# Replacements in an antibody Fv against carbonic anhydrase

Target, carbonic anhydrase: MFMNFVGFADVLSSWEKLLEGNKRFISGNLAKKDFSLEKRKELLKGQKPYAVVVGCSDSRVPPEIIFDQGLGDIFVIRVAGNVLDPVSLGSIEYAVEHLKTPLIVILGHTRCGAVQATIHSHGKAEGNLKAIVEKIMPAVANAKKVAKSEEDLLNKAIEENVKLQKEFMLKNSKIINKYVRANKVQIVMAIYDLETGEVKIIK

Starting Fv, numbered sequentially along each chain: VH: QVQLQQSGPGLVKPSGTLSLTCAVSGASINDFALWSWVRQSPGRGLEWIGGILLNDYPVYSPSLKSRVTMSVDQPKNQFSLHLTSVTAADTAVYYCARTTYKGTYWGQGTLVTVSS VL: DIQLTQSPSSLSVSVGDRVTITCRASQAIGNKLAWYQQKPGKAPKLLLYAASNLASGVPSRFSGSGSGTDFTLTISSLQPEDFATYYCQHYGNYLFFGGGTKVEIK

Here is the predicted structure of the unmutated complex.
Amino acid sequence: MFMNFVGFADVLSSWEKLLEGNKRFISGNLAKKDFSLEKRKELLKGQKPYAVVVGCSDSRVPPEIIFDQGLGDIFVIRVAGNVLDPVSLGSIEYAVEHLKTPLIVILGHTRCGAVQATIHSHGKAEGNLKAIVEKIMPAVANAKKVAKSEEDLLNKAIEENVKLQKEFMLKNSKIINKYVRANKVQIVMAIYDLETGEVKIIK
Amino acid sequence: QVQLQQSGPGLVKPSGTLSLTCAVSGASINDFALWSWVRQSPGRGLEWIGGILLNDYPVYSPSLKSRVTMSVDQPKNQFSLHLTSVTAADTAVYYCARTTYKGTYWGQGTLVTVSS
Amino acid sequence: DIQLTQSPSSLSVSVGDRVTITCRASQAIGNKLAWYQQKPGKAPKLLLYAASNLASGVPSRFSGSGSGTDFTLTISSLQPEDFATYYCQHYGNYLFFGGGTKVEIK
Repeated sequence: MFMNFVGFADVLSSWEKLLEGNKRFISGNLAKKDFSLEKRKELLKGQKPYAVVVGCSDSRVPPEIIFDQGLGDIFVIRVAGNVLDPVSLGSIEYAVEHLKTPLIVILGHTRCGAVQATIHSHGKAEGNLKAIVEKIMPAVANAKKVAKSEEDLLNKAIEENVKLQKEFMLKNSKIINKYVRANKVQIVMAIYDLETGEVKIIK
Repeated sequence: QVQLQQSGPGLVKPSGTLSLTCAVSGASINDFALWSWVRQSPGRGLEWIGGILLNDYPVYSPSLKSRVTMSVDQPKNQFSLHLTSVTAADTAVYYCARTTYKGTYWGQGTLVTVSS
Repeated sequence: DIQLTQSPSSLSVSVGDRVTITCRASQAIGNKLAWYQQKPGKAPKLLLYAASNLASGVPSRFSGSGSGTDFTLTISSLQPEDFATYYCQHYGNYLFFGGGTKVEIK
């Protein structure tokens, strides 16, 4: 693969576009988006999203809206609790390897229902919600070790879950791991605050 | 406004370790930026030593990577450079820098002299 | 690794002159090139990024062009404060600097 120009500049540019879009979203000063026939024809040639956003299915957290992005700008994966599995990893790998997308954002959010449900169910759920709860449960366990209240537990578990999904991605995807180790892709962990609208990086 | 304040000794003995720290104000070390060290000498001009993007894997210049270590101290909002086995060729003005898409903010520069 | 070759290494010029400095990359780098100005005893100052975009606060007499391997910095009418050393920089997987071009008073 000839990747002379995927690196720090591309990653920095990608993040600045998301950060600037989030600032526009918070202020209500949204950019006009190009939804014209001309734009759609341009995109027939292919897509070149500059970021992958892994977010929650929560209807209050639509990545294109909170980052103020248009058609073709970002590659979006959404699952309740922003959890990852082999199918979602496949989508990320497609973007990284085939589309050369330089940035992956794992985006949690405050008051996340899937995390809250995992705390209250004590790791038990019926049907296919079990799969989501099981993926979040280790994050809840880690958060309990340091939480100082029920509100603090939820907030800590939301952050731990984002970290857990980054760990899962790196352990279970040789492709993503390769690109990250080569500094051709960066993974950002972040939390969207439902009240303020702000997206903040976490470590 | 972002400010980068450098500290560290200006004199290092040959075969020793050059150590510098860059304290960041007006921005968080956790902000999405490339945090790097750059040096400048009369014979070499400007030379990028290495950088860290967030807390991910540091990248070092190929010519220096065997001798260089960089680290981030998140509680102190600082990042640091360590260059081992120094010789007179490592005498230079060392700068820390924060790079975003639109530009670079530089520290004040530190002259480090390698001499007996 | 990408090598950047600046030419000339120095210039003797007068106020009002048009100054052209070139930077050649050893392989194609798209538009991922910046230009810096440095005065003695000071940190470098960003002039241009992405080959041709003027940084905030930089006078319009500075312009840049090029893509791929060949890049040019132009000062349309040199001012007294423009006597300095100019560097090109590629920003990709690694950050590489050119050797510099010293612009001196004739």

All structures and outcomes here are computed predictions, and none is a laboratory measurement.

Trial 1. Heavy-chain Y57F + light-chain L95I is computed to be unfavorable relative to the starting design. Heavy-chain Y57, in CDR-H2, rests against target V180 and R181, while light-chain L95, in CDR-L3, has no stable contact. The replacements remove a hydroxyl and move an aliphatic branch, but the variant cannot be placed reliably on the target, so contacts do not explain the loss.

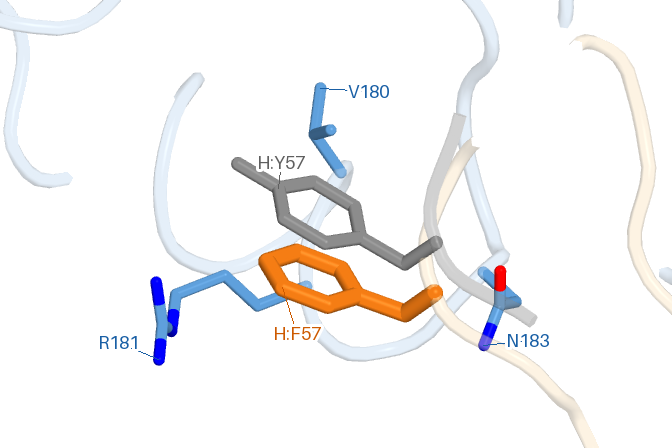
Heavy-chain Y57F beside target V180, R181 and N183, with the old side chain in gray, the new one in orange and target residues in blue. In every panel, a dashed line is a polar contact in that particular model; only those that persist from model to model count as bonds in the text.

Trial 2. The computed effect of heavy-chain Y101I + K102L, both in CDR-H3, is unfavorable. Y101 lies against helical target residues S13 and E16, whereas K102 has no lasting partner. The variant's pose is uncertain, although purely aliphatic side chains may suit this polar surface poorly.

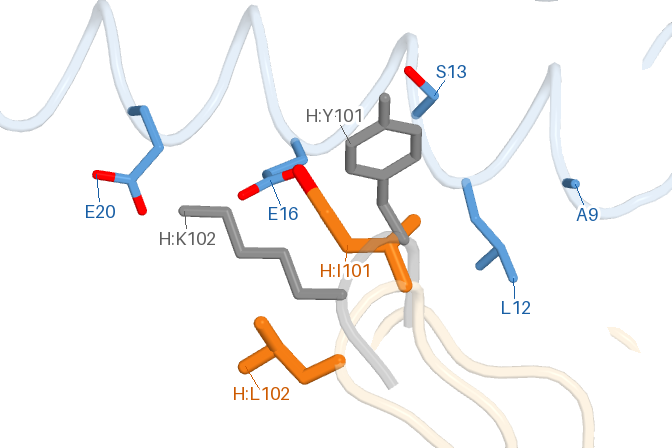
Heavy-chain Y101I + K102L with target A9, L12, S13, E16 and E20.

Trial 3. Heavy-chain F32I + light-chain N93D is computed to be about neutral, and the starting design is retained. Heavy-chain F32, in CDR-H1, covers a hydrophobic patch of target V11, L12, W15, L103, V188 and I201; isoleucine reaches only W15, V188 and I201. In CDR-L3, light-chain N93 grazes target M3, V6, G7 and F8, while aspartate settles against F5. Either both changes matter little or they offset each other.

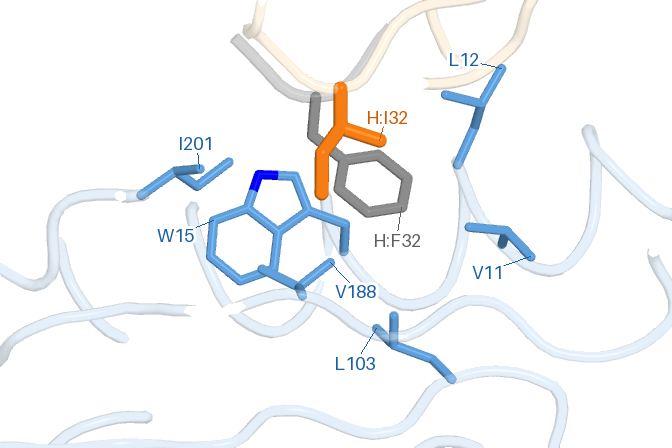
Heavy-chain F32I among target V11, L12, W15, L103, V188 and I201.

Trial 4. On its own, heavy-chain Y57I is computed to be unfavorable. A branched aliphatic group replaces the ring that meets target V180 and R181, and no dependable pose emerges. The flat ring, its polar hydroxyl or both may matter here.

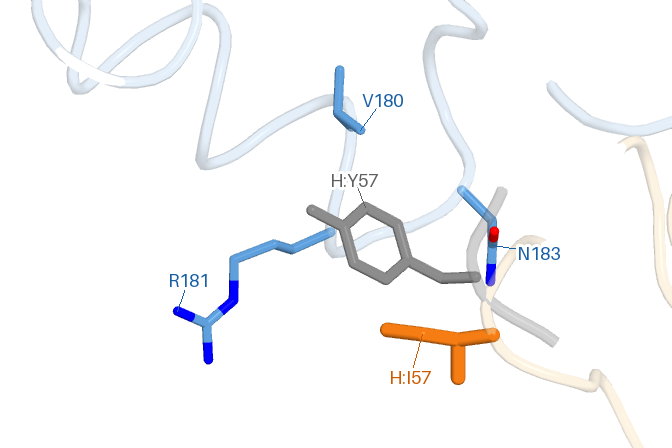
Heavy-chain Y57I near target V180, R181 and N183.

Trial 5. Heavy-chain F32V + light-chain A28M is computed to be favorable and becomes the running best. Valine keeps target W15, V188 and I201 while releasing V11, L12 and L103. Light-chain position 28, in CDR-L1, has no persistent contact before or after. Elsewhere, heavy-chain L54 gains target Q186, and light-chain G92 loses its backbone hydrogen bond with target F8. A smaller hydrophobic residue may let neighboring loops seat better, but neither replacement is tested alone.

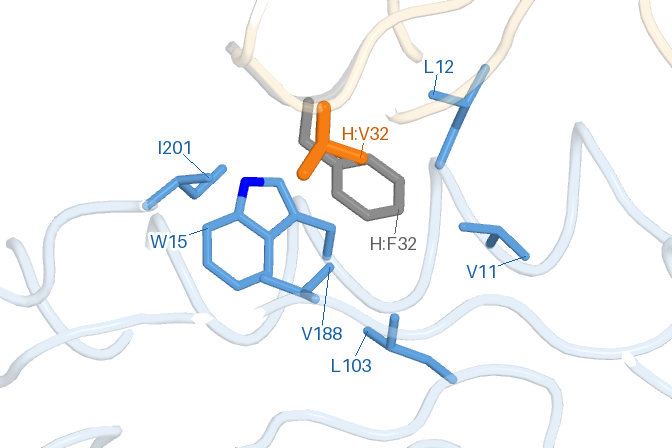
Heavy-chain F32V among target V11, L12, W15, L103, V188 and I201.

Trial 6. For heavy-chain Y57W, the computed result is strongly unfavorable. Tyrosine leans on target R181 in the running best, whereas the tryptophan variant has no well-defined placement. Aromatic character alone seems insufficient, and the indole may be too large.

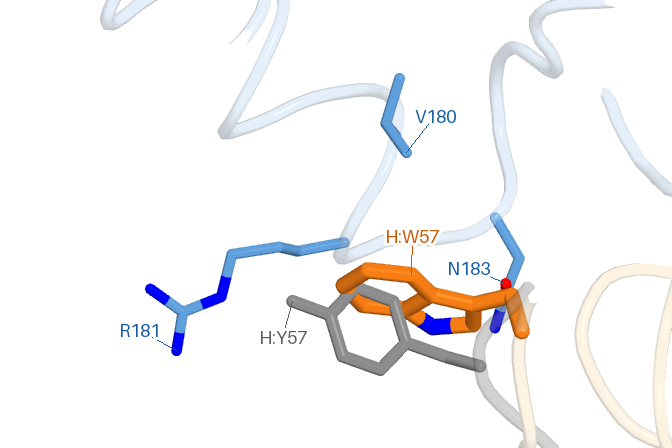
Heavy-chain Y57W near target V180, R181 and N183.

Trial 7. Heavy-chain V32F + light-chain N93D is computed to be strongly unfavorable. Phenylalanine adds target V11, L12 and Q186 to valine's contacts. Aspartate stays against target F5, trading a hydrogen bond to the G7 backbone for a salt bridge with K184. Light-chain G92 regains its bond to target F8, but heavy-chain N30 leaves target K203. The broader contacts do not account for the loss. Since N93D is also present in the neutral trial 3, phenylalanine's bulk is a plausible, unproven contributor.

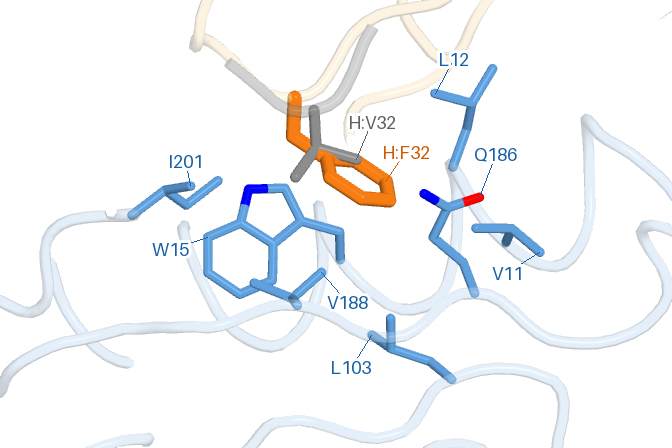
Heavy-chain V32F among target V11, L12, W15, L103, Q186, V188 and I201.

Trial 8. The single replacement light-chain Y91L, in CDR-L3, is computed to be strongly favorable and is carried forward. Both side chains only brush target A9. The new contacts appear in CDR-H3, where heavy-chain Y101 reaches target L12 and heavy-chain K102 lies against target E16, forming a salt bridge. The benefit therefore seems indirect: removing the bulky ring may let CDR-H3 settle onto the target helix.

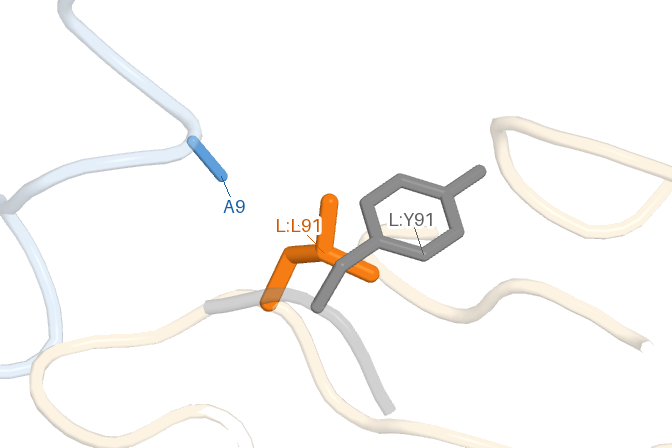
Light-chain Y91L beside target A9.

Trial 9. Heavy-chain Y101D has a strongly unfavorable computed effect. A ring that spans target L12, S13 and E16 gives way to a carboxylate close to the negative E16, suggesting both repulsion and lost packing. The Fv shifts, separating heavy-chain V32 from target I201 and heavy-chain Y57 from target V180 and R181. New contacts, from heavy-chain D56 to target K203 and light-chain N93 to target A182 and N183, do not compensate.

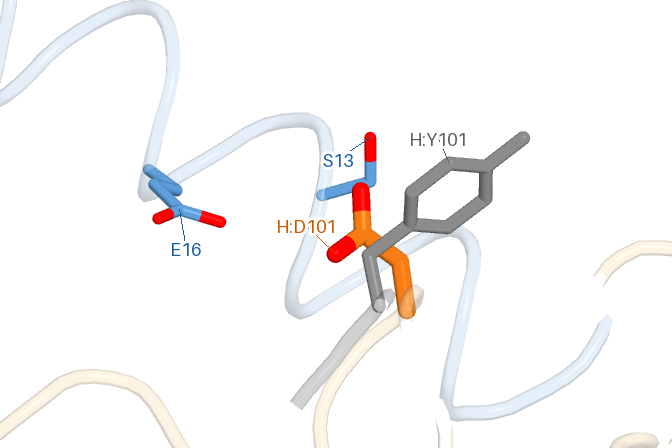
Heavy-chain Y101D with target S13 and E16, the old binder superimposed on the new pose.

Trial 10. Together, heavy-chain L34F + K102R are computed to be unfavorable. Position 34, in CDR-H1, still meets target F8, and arginine preserves lysine's packing and salt bridge with target E16. Heavy-chain V32, however, loses target I201. Either larger side chain might disturb the fit, but the contacts single out neither.

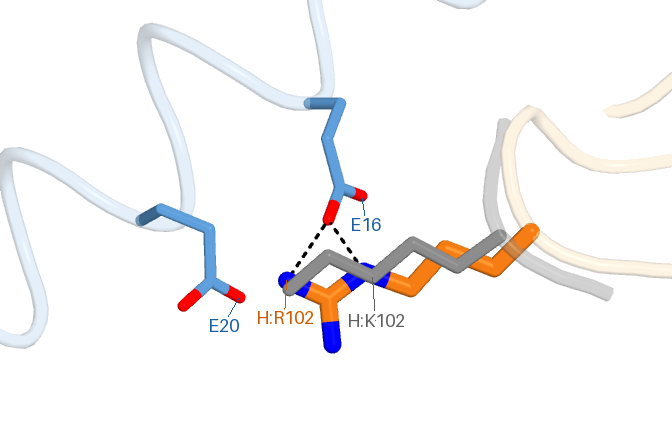
Heavy-chain K102R near target E16 and E20.

Trial 11. Heavy-chain L34Y + light-chain K32M is computed to be strongly unfavorable. Tyrosine retains leucine's contact with target F8. In CDR-L1, methionine keeps target A9 but lacks the ammonium group with which lysine forms a salt bridge to D10 and a hydrogen bond to the F5 backbone. Heavy-chain Q74 gains a hydrogen bond to target K203. The lost charge is a likely cost, though the larger ring may also contribute.

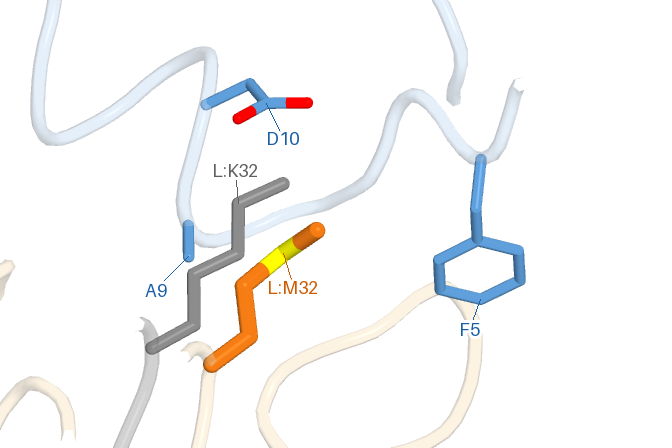
Light-chain K32M with target F5, A9 and D10.

Trial 12. With heavy-chain L54K + light-chain K32R, the computed outcome is essentially unchanged, and neither replacement is kept. In CDR-H2, leucine's packing against target Q186 becomes glancing lysine contact with Q186, I201, I202 and K203. Arginine retains target A9 and the D10 salt bridge, and rests on F5 without the backbone hydrogen bond. Heavy-chain V32 again loses target I201, so that contact appears dispensable. Comparison with trial 11 suggests that positive charge is what counts at light-chain position 32.

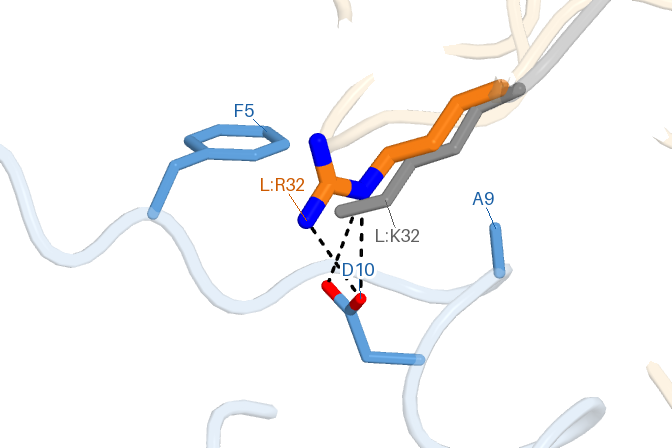
Light-chain K32R with target F5, A9 and D10.

Trial 13. Heavy-chain A33L + Y57V is computed to be strongly unfavorable. In CDR-H1, alanine only skims target L12, whereas leucine engages V11, L12 and W15. Valine gives up tyrosine's contacts with target V180 and R181. The pose moves: heavy-chain L34 gains target L12 and heavy-chain L54 gains target I201 and K203, but heavy-chain V32 loses target W15 and I201, and heavy-chain L53 loses target V11. The new leucine may crowd out its neighbors, an effect inseparable here from the loss of the ring.

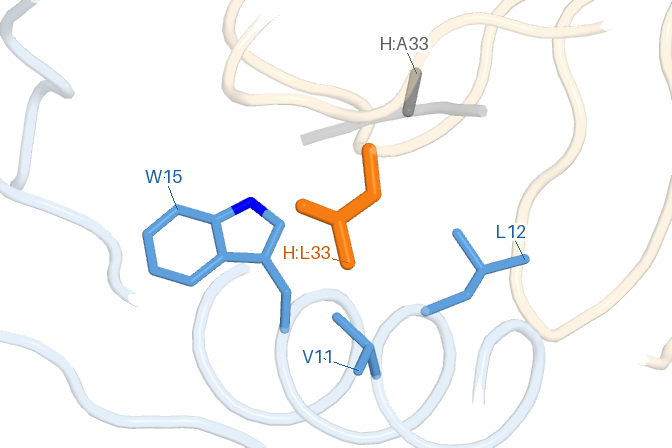
Heavy-chain A33L beside target V11, L12 and W15.

Trial 14. The computed outcome of heavy-chain L34N is strongly unfavorable. Asparagine still adjoins target F8, and heavy-chain L54 even gains target V188, so missing contacts are not the explanation. More probably, a polar amide is costly to bury against a phenyl ring that suits the similarly sized leucine.

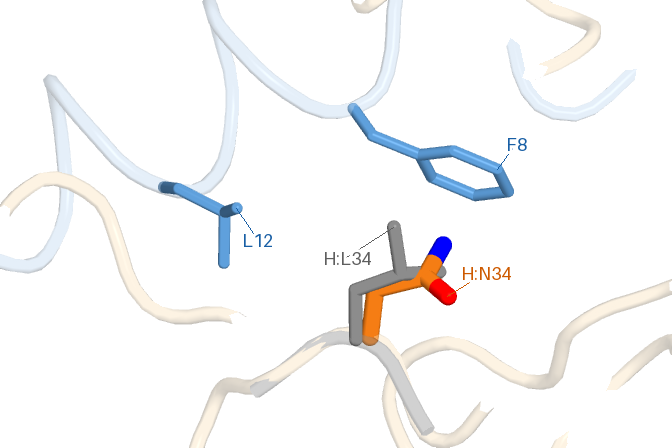
Heavy-chain L34N near target F8 and L12.

Trial 15. Heavy-chain Y57H + T99I is computed to be favorable and joins the running best. Tyrosine's packing against target V180 and R181 gives way to faint histidine contact with V180 and N183. Position 99, in CDR-H3, only grazes target L12 with either side chain. Elsewhere, heavy-chain L54 gains target V188, heavy-chain N55 gains target K203, and light-chain L91 takes over from L95 against target F8. Heavy-chain K102 loses its salt bridge with target E16. The gain may reflect this repacking and cannot be assigned to either replacement alone.

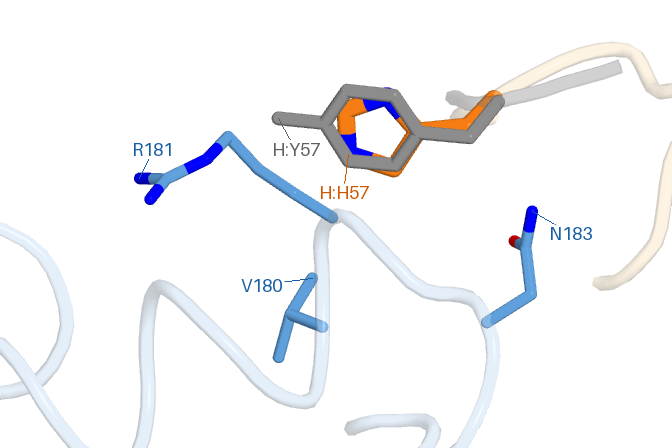
Heavy-chain Y57H near target V180, R181 and N183.

The best design overall carries heavy-chain F32V + Y57H + T99I and light-chain A28M + Y91L. It is computed to be strongly favorable relative to the start, with a confidently predicted interface.

Final Fv: VH: QVQLQQSGPGLVKPSGTLSLTCAVSGASINDVALWSWVRQSPGRGLEWIGGILLNDHPVYSPSLKSRVTMSVDQPKNQFSLHLTSVTAADTAVYYCARITYKGTYWGQGTLVTVSS VL: DIQLTQSPSSLSVSVGDRVTITCRASQMIGNKLAWYQQKPGKAPKLLLYAASNLASGVPSRFSGSGSGTDFTLTISSLQPEDFATYYCQHLGNYLFFGGGTKVEIK

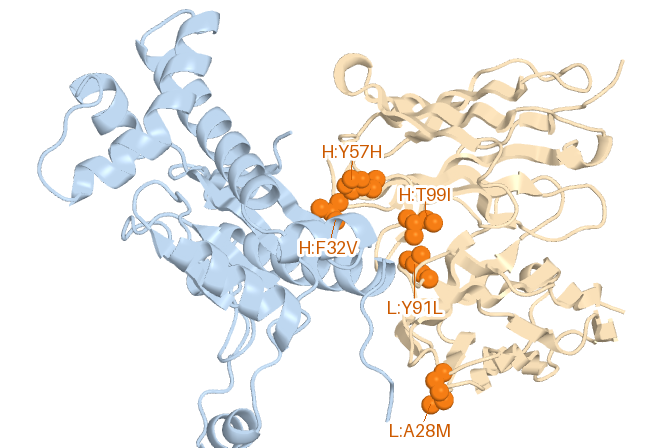
The whole final complex, with the target in pale blue, the binder in pale orange and side chains that differ from the start as orange spheres.

Against this target, the predictions favor well-fitted hydrophobic cover of the helix bearing F8, V11, L12 and W15. Target F8 is central, surrounded by heavy-chain L34, W48, L53 and V59 and light-chain L91, with a backbone hydrogen bond to light-chain G92. Leucine is preferred to asparagine at heavy-chain 34 and to tyrosine at light-chain 91. Paired replacements also point to a small hydrophobic residue at heavy-chain 32, against target W15.

Around this core, the predictions favor tyrosine at heavy-chain 101, across target L12, S13 and E16, and probably a positive side chain at light-chain 32, facing target D10. In the final model, heavy-chain L54 covers target Q186 and V188, and heavy-chain D56 pairs with target K166 and K203. Heavy-chain 57 appears to suit a modest ring with a polar group, either tyrosine or histidine. The predictions argue against aspartate at heavy-chain 101, against isoleucine or tryptophan at heavy-chain 57 and, less certainly, against added bulk at heavy-chain 32 to 34, even where it brings more contacts.